# A nanobody against MEP6, side chain by side chain

The starting design is a nanobody modelled with all three CDR loops, and a few framework residues, against neutral protease 2 homolog MEP6 from Coccidioides posadasii.

Target sequence: TRVDNQTCTGQYAQLLQGGLRTCATYAQRAAQAASGGNAQKFQEYFKTTNQQTRQNVARRFQAIAQECSSANQGRTIYFCQDVYGYCQGAIAYTVPDRSHVVNCPAYWSLPPVLNRGLGPDHGYVIVHEFTHAPSVFSPGTVDHAYGYEQCRRLNAQQSLNNADSYSLFAADVSRN

Starting nanobody: EVQLVESGGGLVQPGGSLRLSCAASGFPFGMYAMSWVRQAPGKGLEWVATILADSSSTDYVDSVKGRFTISRDNAKKSLYLQMNSLRAEDTAVYYCAREGYFGLGFGYRGQGTLVTVSS

Predicted starting complex, target first:
């Protein structure tokens, strides 16, 4: 991702770089787990064990890992302030047709790194937001549901198009 | 600026019908699941119904199942609640809500529209 140097300054720039490193780690581990890991763990989040689906999800995570590791290059632009005014209590958002990702004030109150559980940290949110960007991997996802309990109620097709299903899977396989 | 503007409330007799509307602006509406929530006088917020971003599923609190229908039009950035067979206990301010992160429940909602069901 290309980091906007007008909004991402000082500690925000440092925290974002840490989040991108955690994102790359989570996405790399999730790609491996999706293609070659425990099928029951994949089914827990995506409601299928179909091998073609698993490979497609792995390719999405590989694309996310590449974007998080692109070192101020890549397909997206990352902003540290609410340049569109869309926050209104959200943690972050993506404008898919512009490939812009924006961290909201609530993002900076999250833990930078969690070592256990399924809660959001900085890397979790970046994985989530990059699923929305079709320039990273097409088609971009939407937000049907947030959090483990709601995401468990989605069917397979809904889960495959749900950003938080990917970030929950990545967190689970990376932390647990 | 994110805005959610509810309309269509009013005074109605028991057994009557109302259709609530919500006009959304200032965010990519079609990317989010949307909900109706309500607040009866002196009570907390109660979830009423949710519709997924692409309308592929809906869900309702038990007390309104079969009487209320949630729908959306992503091209018009609008959310709707058709309320039939209204009862006195449906009296509340109804809010259009975008679901919030982190246990806040319904993180952003409009100013609401009052529905009064009374003889």
């Amino acid at each position: 991702t290309r980091v906007d140097n007008q909004t991402c300054t000082g500690q925000y720039a440092q925290l974002l770089q840490g989040g991108l490193r955690t994102c790359a780690t989570y996405a790399q581990r999730a790609a491996q787990a999706a293609s070659g890991g425990n099928a029951q763990k994949f089914q827990e989040y995506f409601k299928t064990t179909n091998q073609q689906t698993r490979q497609n999800v792995a390719r999405r995570f590989q694309a996310i890992a590449q974007e998080c590791s692109s070192a101020n290059q890549g397909r997206t632009i990352y902003f540290c302030q609410d340049v569109y005014g869309y926050c209104q209590g959200a943690i972050a958002y993506t404008v898919p047709d512009r490939s812009h990702v924006v961290n909201c004030p609530a993002y900076w109150s999250l833990p930078p790194v969690l070592n256990r559980g399924l809660g959001p940290d900085h890397g979790y949110v970046i994985v989530h937001e990059f699923t929305h960007a079709p320039s990273v991997f097409s088609p971009g996802t939407v937000d049907h549901a947030y959090g483990y309990e709601q995401c468990r109620r989605l069917n397979a097709q809904q889960s495959l198009n749900n950003a938080d299903s990917y970030s929950l899977f990545a967190a689970d396989v990376s932390r647990n | 600026e994110v805005q959610l503007v509810e309309s269509g409330g009013g005074l109605v007799q028991p057994g009557g019908s109302l259709r609530l509307s919500c006009a959304a602006s200032g965010f990519p509406f079609g990317m989010y699941a949307m909900s109706w929530v309500r607040q009866a006088p002196g009570k907390g917020l109660e979830w009423v119904a949710t519709i997924l971003a692409d309308s592929s599923s809906t869900d309702y609190v038990d007390s309104v199942k079969g009487r209320f229908t949630i729908s959306r039009d992503n091209a018009k950035k609008s959310l709707y609640l058709q309320m039939n067979s209204l009862r006195a206990e449906d009296t509340a301010v109804y809010y259009c809500a975008r679901e919030g992160y982190f246990g806040l429940g319904f993180g952003y909602r409009g100013q609401g529209t009052l529905v009064t069901v009374s003889s």

Numbering runs sequentially along each chain and follows no antibody scheme. In CDR1, the backbones of M31 and A33 form hydrogen bonds with the backbone of target D143. CDR2 meets target V142, H144 and Q158, while CDR3 reaches target I91, P120 and Y146. The framework rests against target Y86 and Q88.

All structures and binding effects here come from computer modelling of the interface, not from measurement. Each variant is compared with the reference, the best design up to that point.

## The CDR3 loop near target Y146

Binder E99 lies against target Y146. What does E99P do?

The predicted effect is slightly positive, and E99P enters the reference. Proline only grazes Y146, and binder R98 loses its hydrogen bond to the backbone of target C87. These contacts do not explain the gain, though proline may help set the loop's shape.

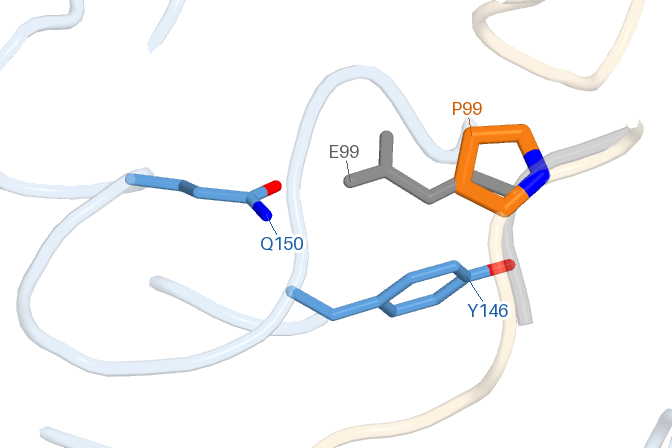
E99P is shown near target Y146 and Q150, with the old side chain gray, the new one orange and target residues blue. These views use one predicted model apiece and draw its polar contacts as dashes; a bond that most other predictions lack is treated as absent in the text.

Binder Y101 touches target I91, P120, H128 and Y146, with hydrogen bonds to H128 and D164. How does Y101D compare?

Predicted affinity is about the same, so tyrosine stays. Aspartate contacts target A90 and I91 and hydrogen-bonds to Y146 and the I91 backbone, while binder F102 picks up target V125 and H128. The new interactions may offset the loss of the ring.

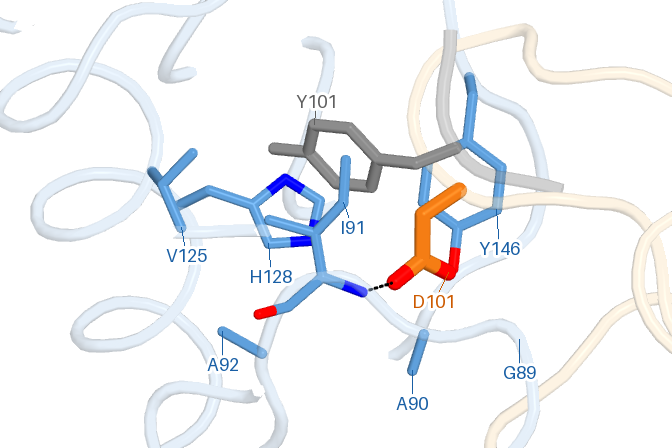
Y101D is shown with target A90, I91, V125, H128 and Y146.

## The CDR1 and CDR2 surfaces

Binder P28 rests on target Y86. What follows from P28F?

Predicted affinity is much higher, and P28F joins E99P in the reference. Phenylalanine meets target V95 and P96 in place of Y86, and binder Y32 gains contact with target D143. The larger ring probably covers a nonpolar patch that proline could not reach.

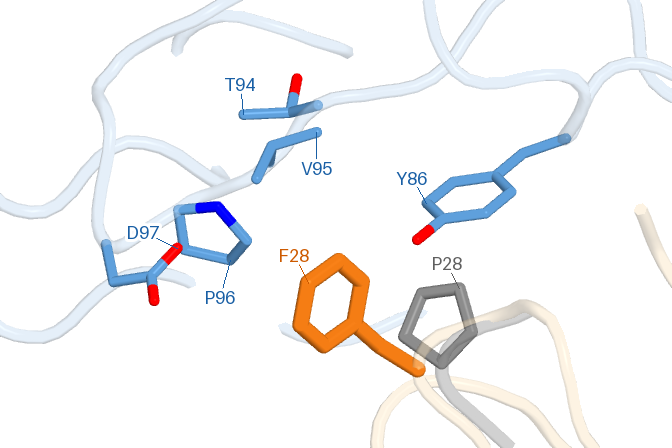
P28F is shown with target Y86, V95 and P96.

Binder S57 hydrogen-bonds to target Q158. How does the site respond to S57D?

The predicted effect is negative, and serine is retained. Aspartate loses the hydrogen bond and hardly meets Q158. A likely cost is placing a charge, which prefers water, beside the interface without a good partner.

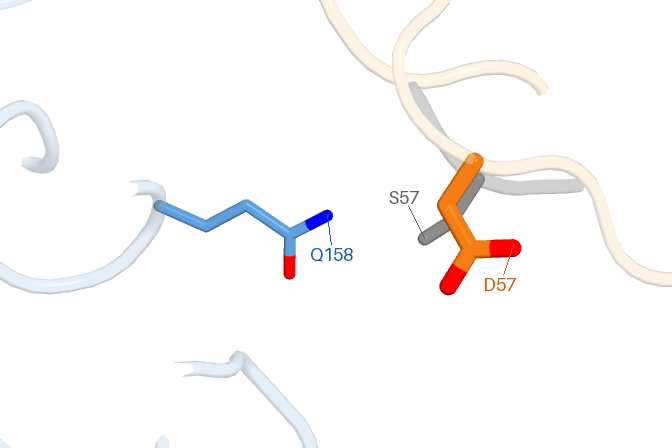
S57D is shown beside target Q158.

Binder G30 just brushes target V142. What happens when G30I adds a side chain?

Predicted affinity is much lower, and the mutation is dropped. Isoleucine finds no lasting target contact, while binder F28, Y32 and Y101 lose target P96, D143 and Y124, respectively. Glycine may permit a CDR1 conformation that a branched residue disturbs.

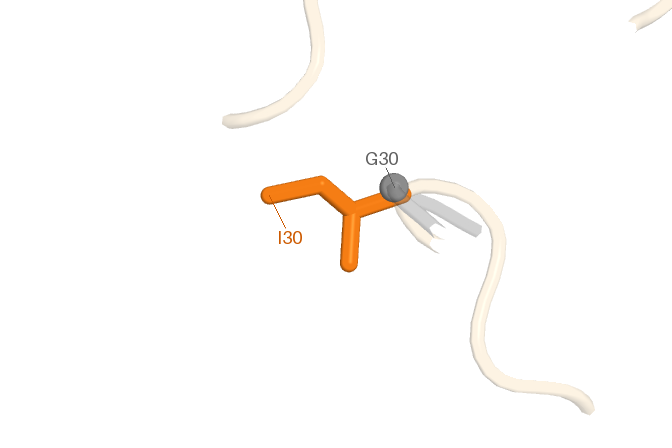
G30I is shown with no target residue close enough to draw.

Binder Y32 sits against target D143. What is the effect of Y32F, which removes its hydroxyl?

The variant has lower predicted affinity, so Y32 remains. Phenylalanine only skims target D143 and Y146, although the backbone of binder G103 gains a hydrogen bond to target Q150. The hydroxyl may suit the polar surroundings of D143, even without a specific hydrogen bond to the target.

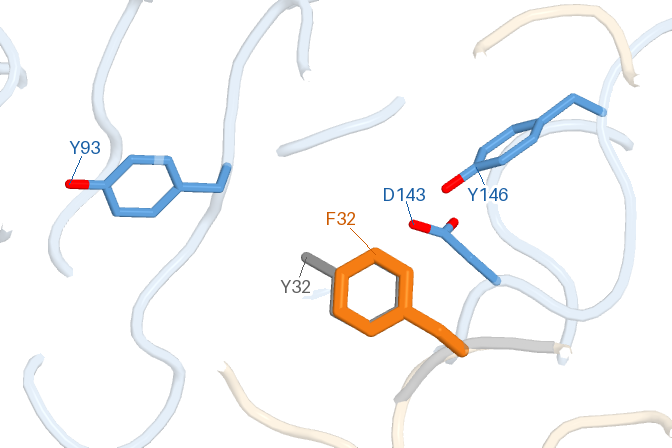
Y32F is shown with target Y93, D143 and Y146.

## The loops and adjoining framework

Binder L104, in CDR3, has no persistent contact with the target. Does L104P make a difference?

The predicted effect is neutral, and the reference stands. Proline also stays clear of the target. Binder F102 gains target I91 and L110, but V2 and R98 lose hydrogen bonds to target Q88, and Y101 loses target Y124. These shifts may roughly cancel.

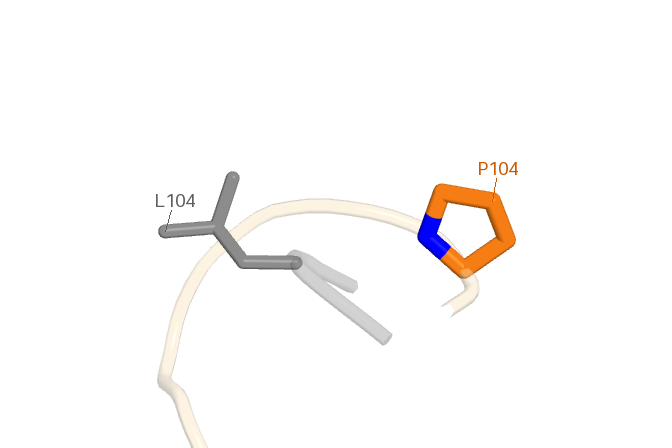
L104P is shown with the old binder laid onto the new pose and no target residue close enough to draw.

Binder F28 covers target V95 and P96. What does adding a hydroxyl through F28Y do?

Predicted affinity is essentially unchanged, and F28 is kept. Tyrosine holds P96 and trades the V95 contact for a hydrogen bond to target D97. The similar outcomes suggest that the aromatic ring is the useful feature.

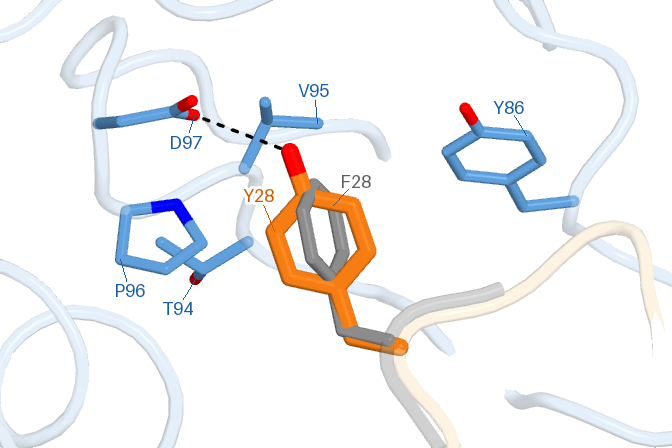
F28Y is shown with target V95, P96 and D97.

Binder Y108 leans on target Q88. How does Y108N fare?

Its predicted effect is negative, so it is set aside. Asparagine hydrogen-bonds to the Q88 backbone, but binder R98 loses its own bond there, and V2 and F28 lose target Y86 and P96, respectively. A broad ring seems to support this region better than a small polar group.

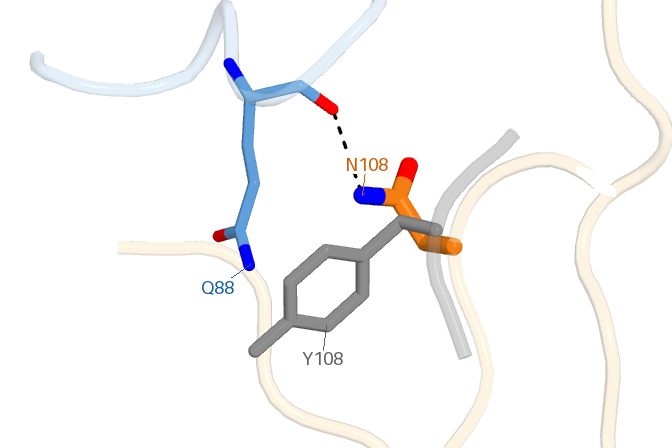
Y108N is shown beside target Q88.

## Around target Q158 and H132

Binder S56 makes a hydrogen bond with target Q158. What comes of S56Y?

The predicted effect is strongly negative, and S56 stays. Tyrosine has no stable target partner. Binder L52 and D54 lose target L154 and H144, respectively, and F28 loses target P96. The bulky ring probably unsettles the fit of CDR2, besides removing the serine's bond.

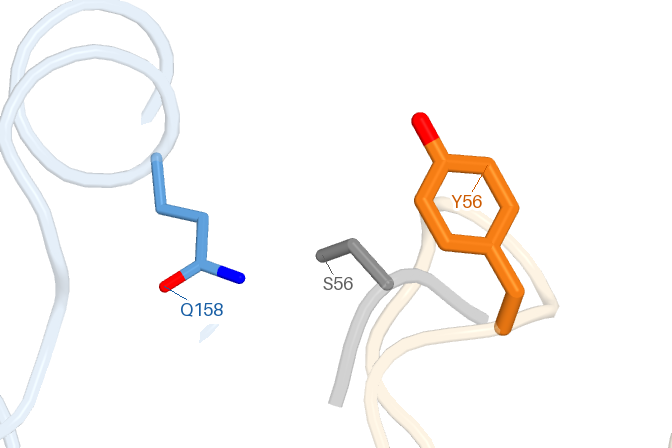
S56Y is shown with target Q158.

Binder M31 contacts target P96 and H132, and its backbone pairs with that of target D143. What changes with the similarly sized M31Q?

Predicted affinity is far lower, so methionine is retained. Glutamine preserves the backbone bond but loses the P96 and H132 contacts, and binder Y32 loses target D143. This spot appears to need a nonpolar side chain as well as backbone pairing.

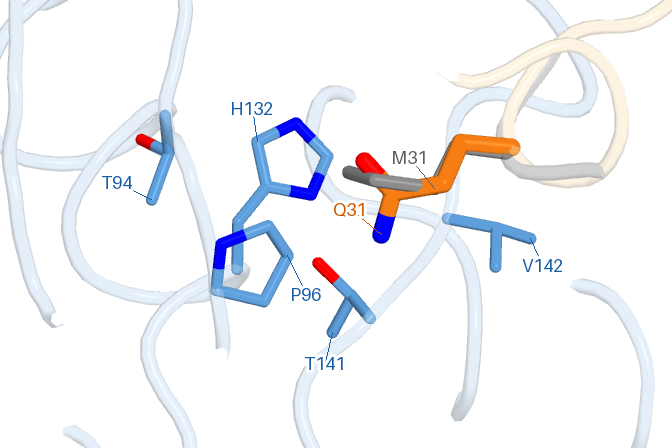
M31Q is shown with target P96, H132 and V142.

Binder S57 still offers its hydrogen bond to target Q158. What if S57G removes the side chain?

Predicted affinity hardly moves, and the reference keeps serine. Glycine makes scant contact with Q158, but the backbone of binder S56 bonds to it, and binder D59 forms a salt bridge with target R153. These may compensate for the missing bond and for contacts lost elsewhere. The comparison suggests that S57D suffers from more than losing a hydroxyl.

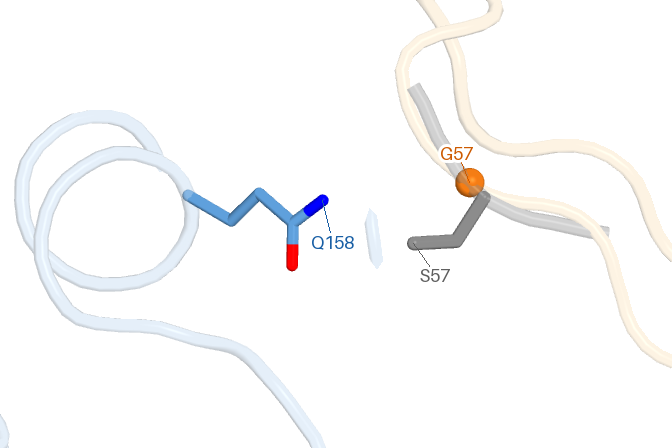
S57G is shown beside target Q158.

## CDR3 and the target's Q88–I91 loop

Binder L104 remains without a steady target partner. What does the aromatic mutation L104Y bring?

The predicted effect is about neutral, and leucine stays. Tyrosine finds no partner either. Binder Y101 exchanges target I91 and Y124 for L118 and G147, while binder F106 takes up I91. As with proline, the tolerance probably reflects a position outside the contact surface.

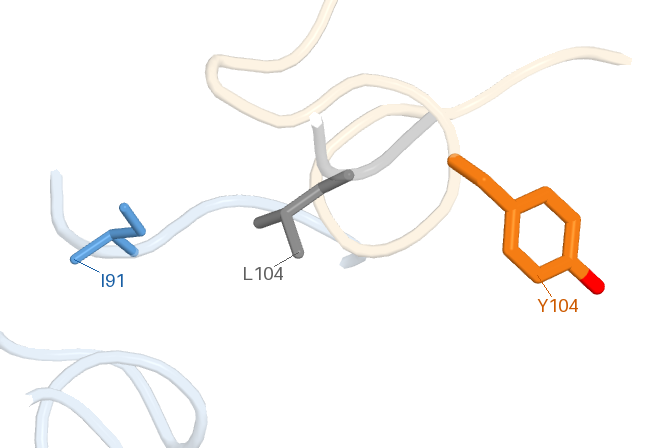
L104Y is shown with target I91.

Binder G100 lightly touches target G89 and Y146. What is the result of G100L?

Predicted affinity is higher, and the variant becomes the reference. Leucine settles against target G89 and A90, and the hydrogen bond from binder R98 moves from the backbone of target Q88 to that of C87. The small G89 and A90 likely leave room for a nonpolar side chain to fill.

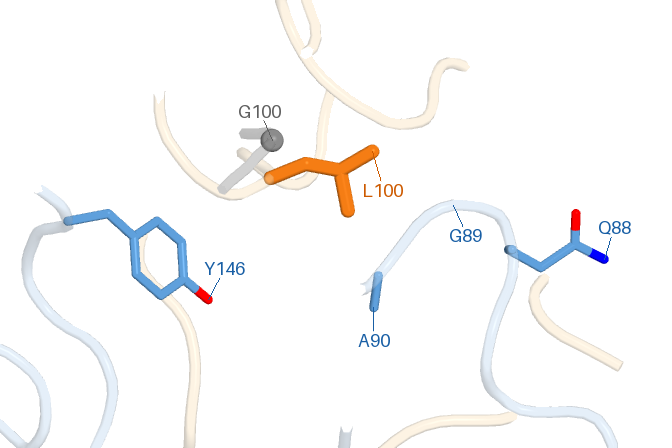
G100L is shown with target Q88, G89, A90 and Y146.

## The whole interface

The best design carries P28F/E99P/G100L. Its predicted affinity is much higher than that of the start, and its interface is modelled with confidence.

Final nanobody: EVQLVESGGGLVQPGGSLRLSCAASGFFFGMYAMSWVRQAPGKGLEWVATILADSSSTDYVDSVKGRFTISRDNAKKSLYLQMNSLRAEDTAVYYCARPLYFGLGFGYRGQGTLVTVSS

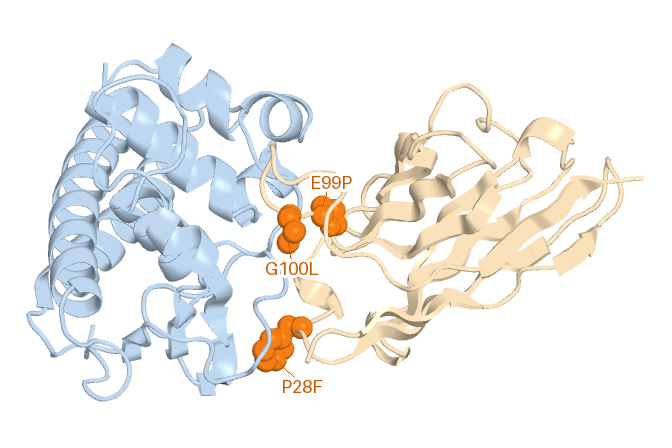
The final complex is shown with the target pale blue, the binder pale orange and the side chains that differ from the start as orange spheres.

The predictions favor a binder with an aromatic ring at 28 over target V95 and P96, methionine at 31 against target P96 and H132, and leucine at 100 against target G89 and A90. Proline at 99 adds a little. Around these, they favor keeping the CDR1 backbone paired with target D143, tyrosines at 32 and 108 beside target D143 and Q88, glycine at 30, and serine at 56 facing target Q158.

Binder position 104 tolerates proline or tyrosine, 101 accepts aspartate and 57 accepts glycine, all without predicted gain. The predictions argue against branching at 30, a large ring at 56, aspartate at 57, a polar amide at 31 or 108, and removing the hydroxyl at 32.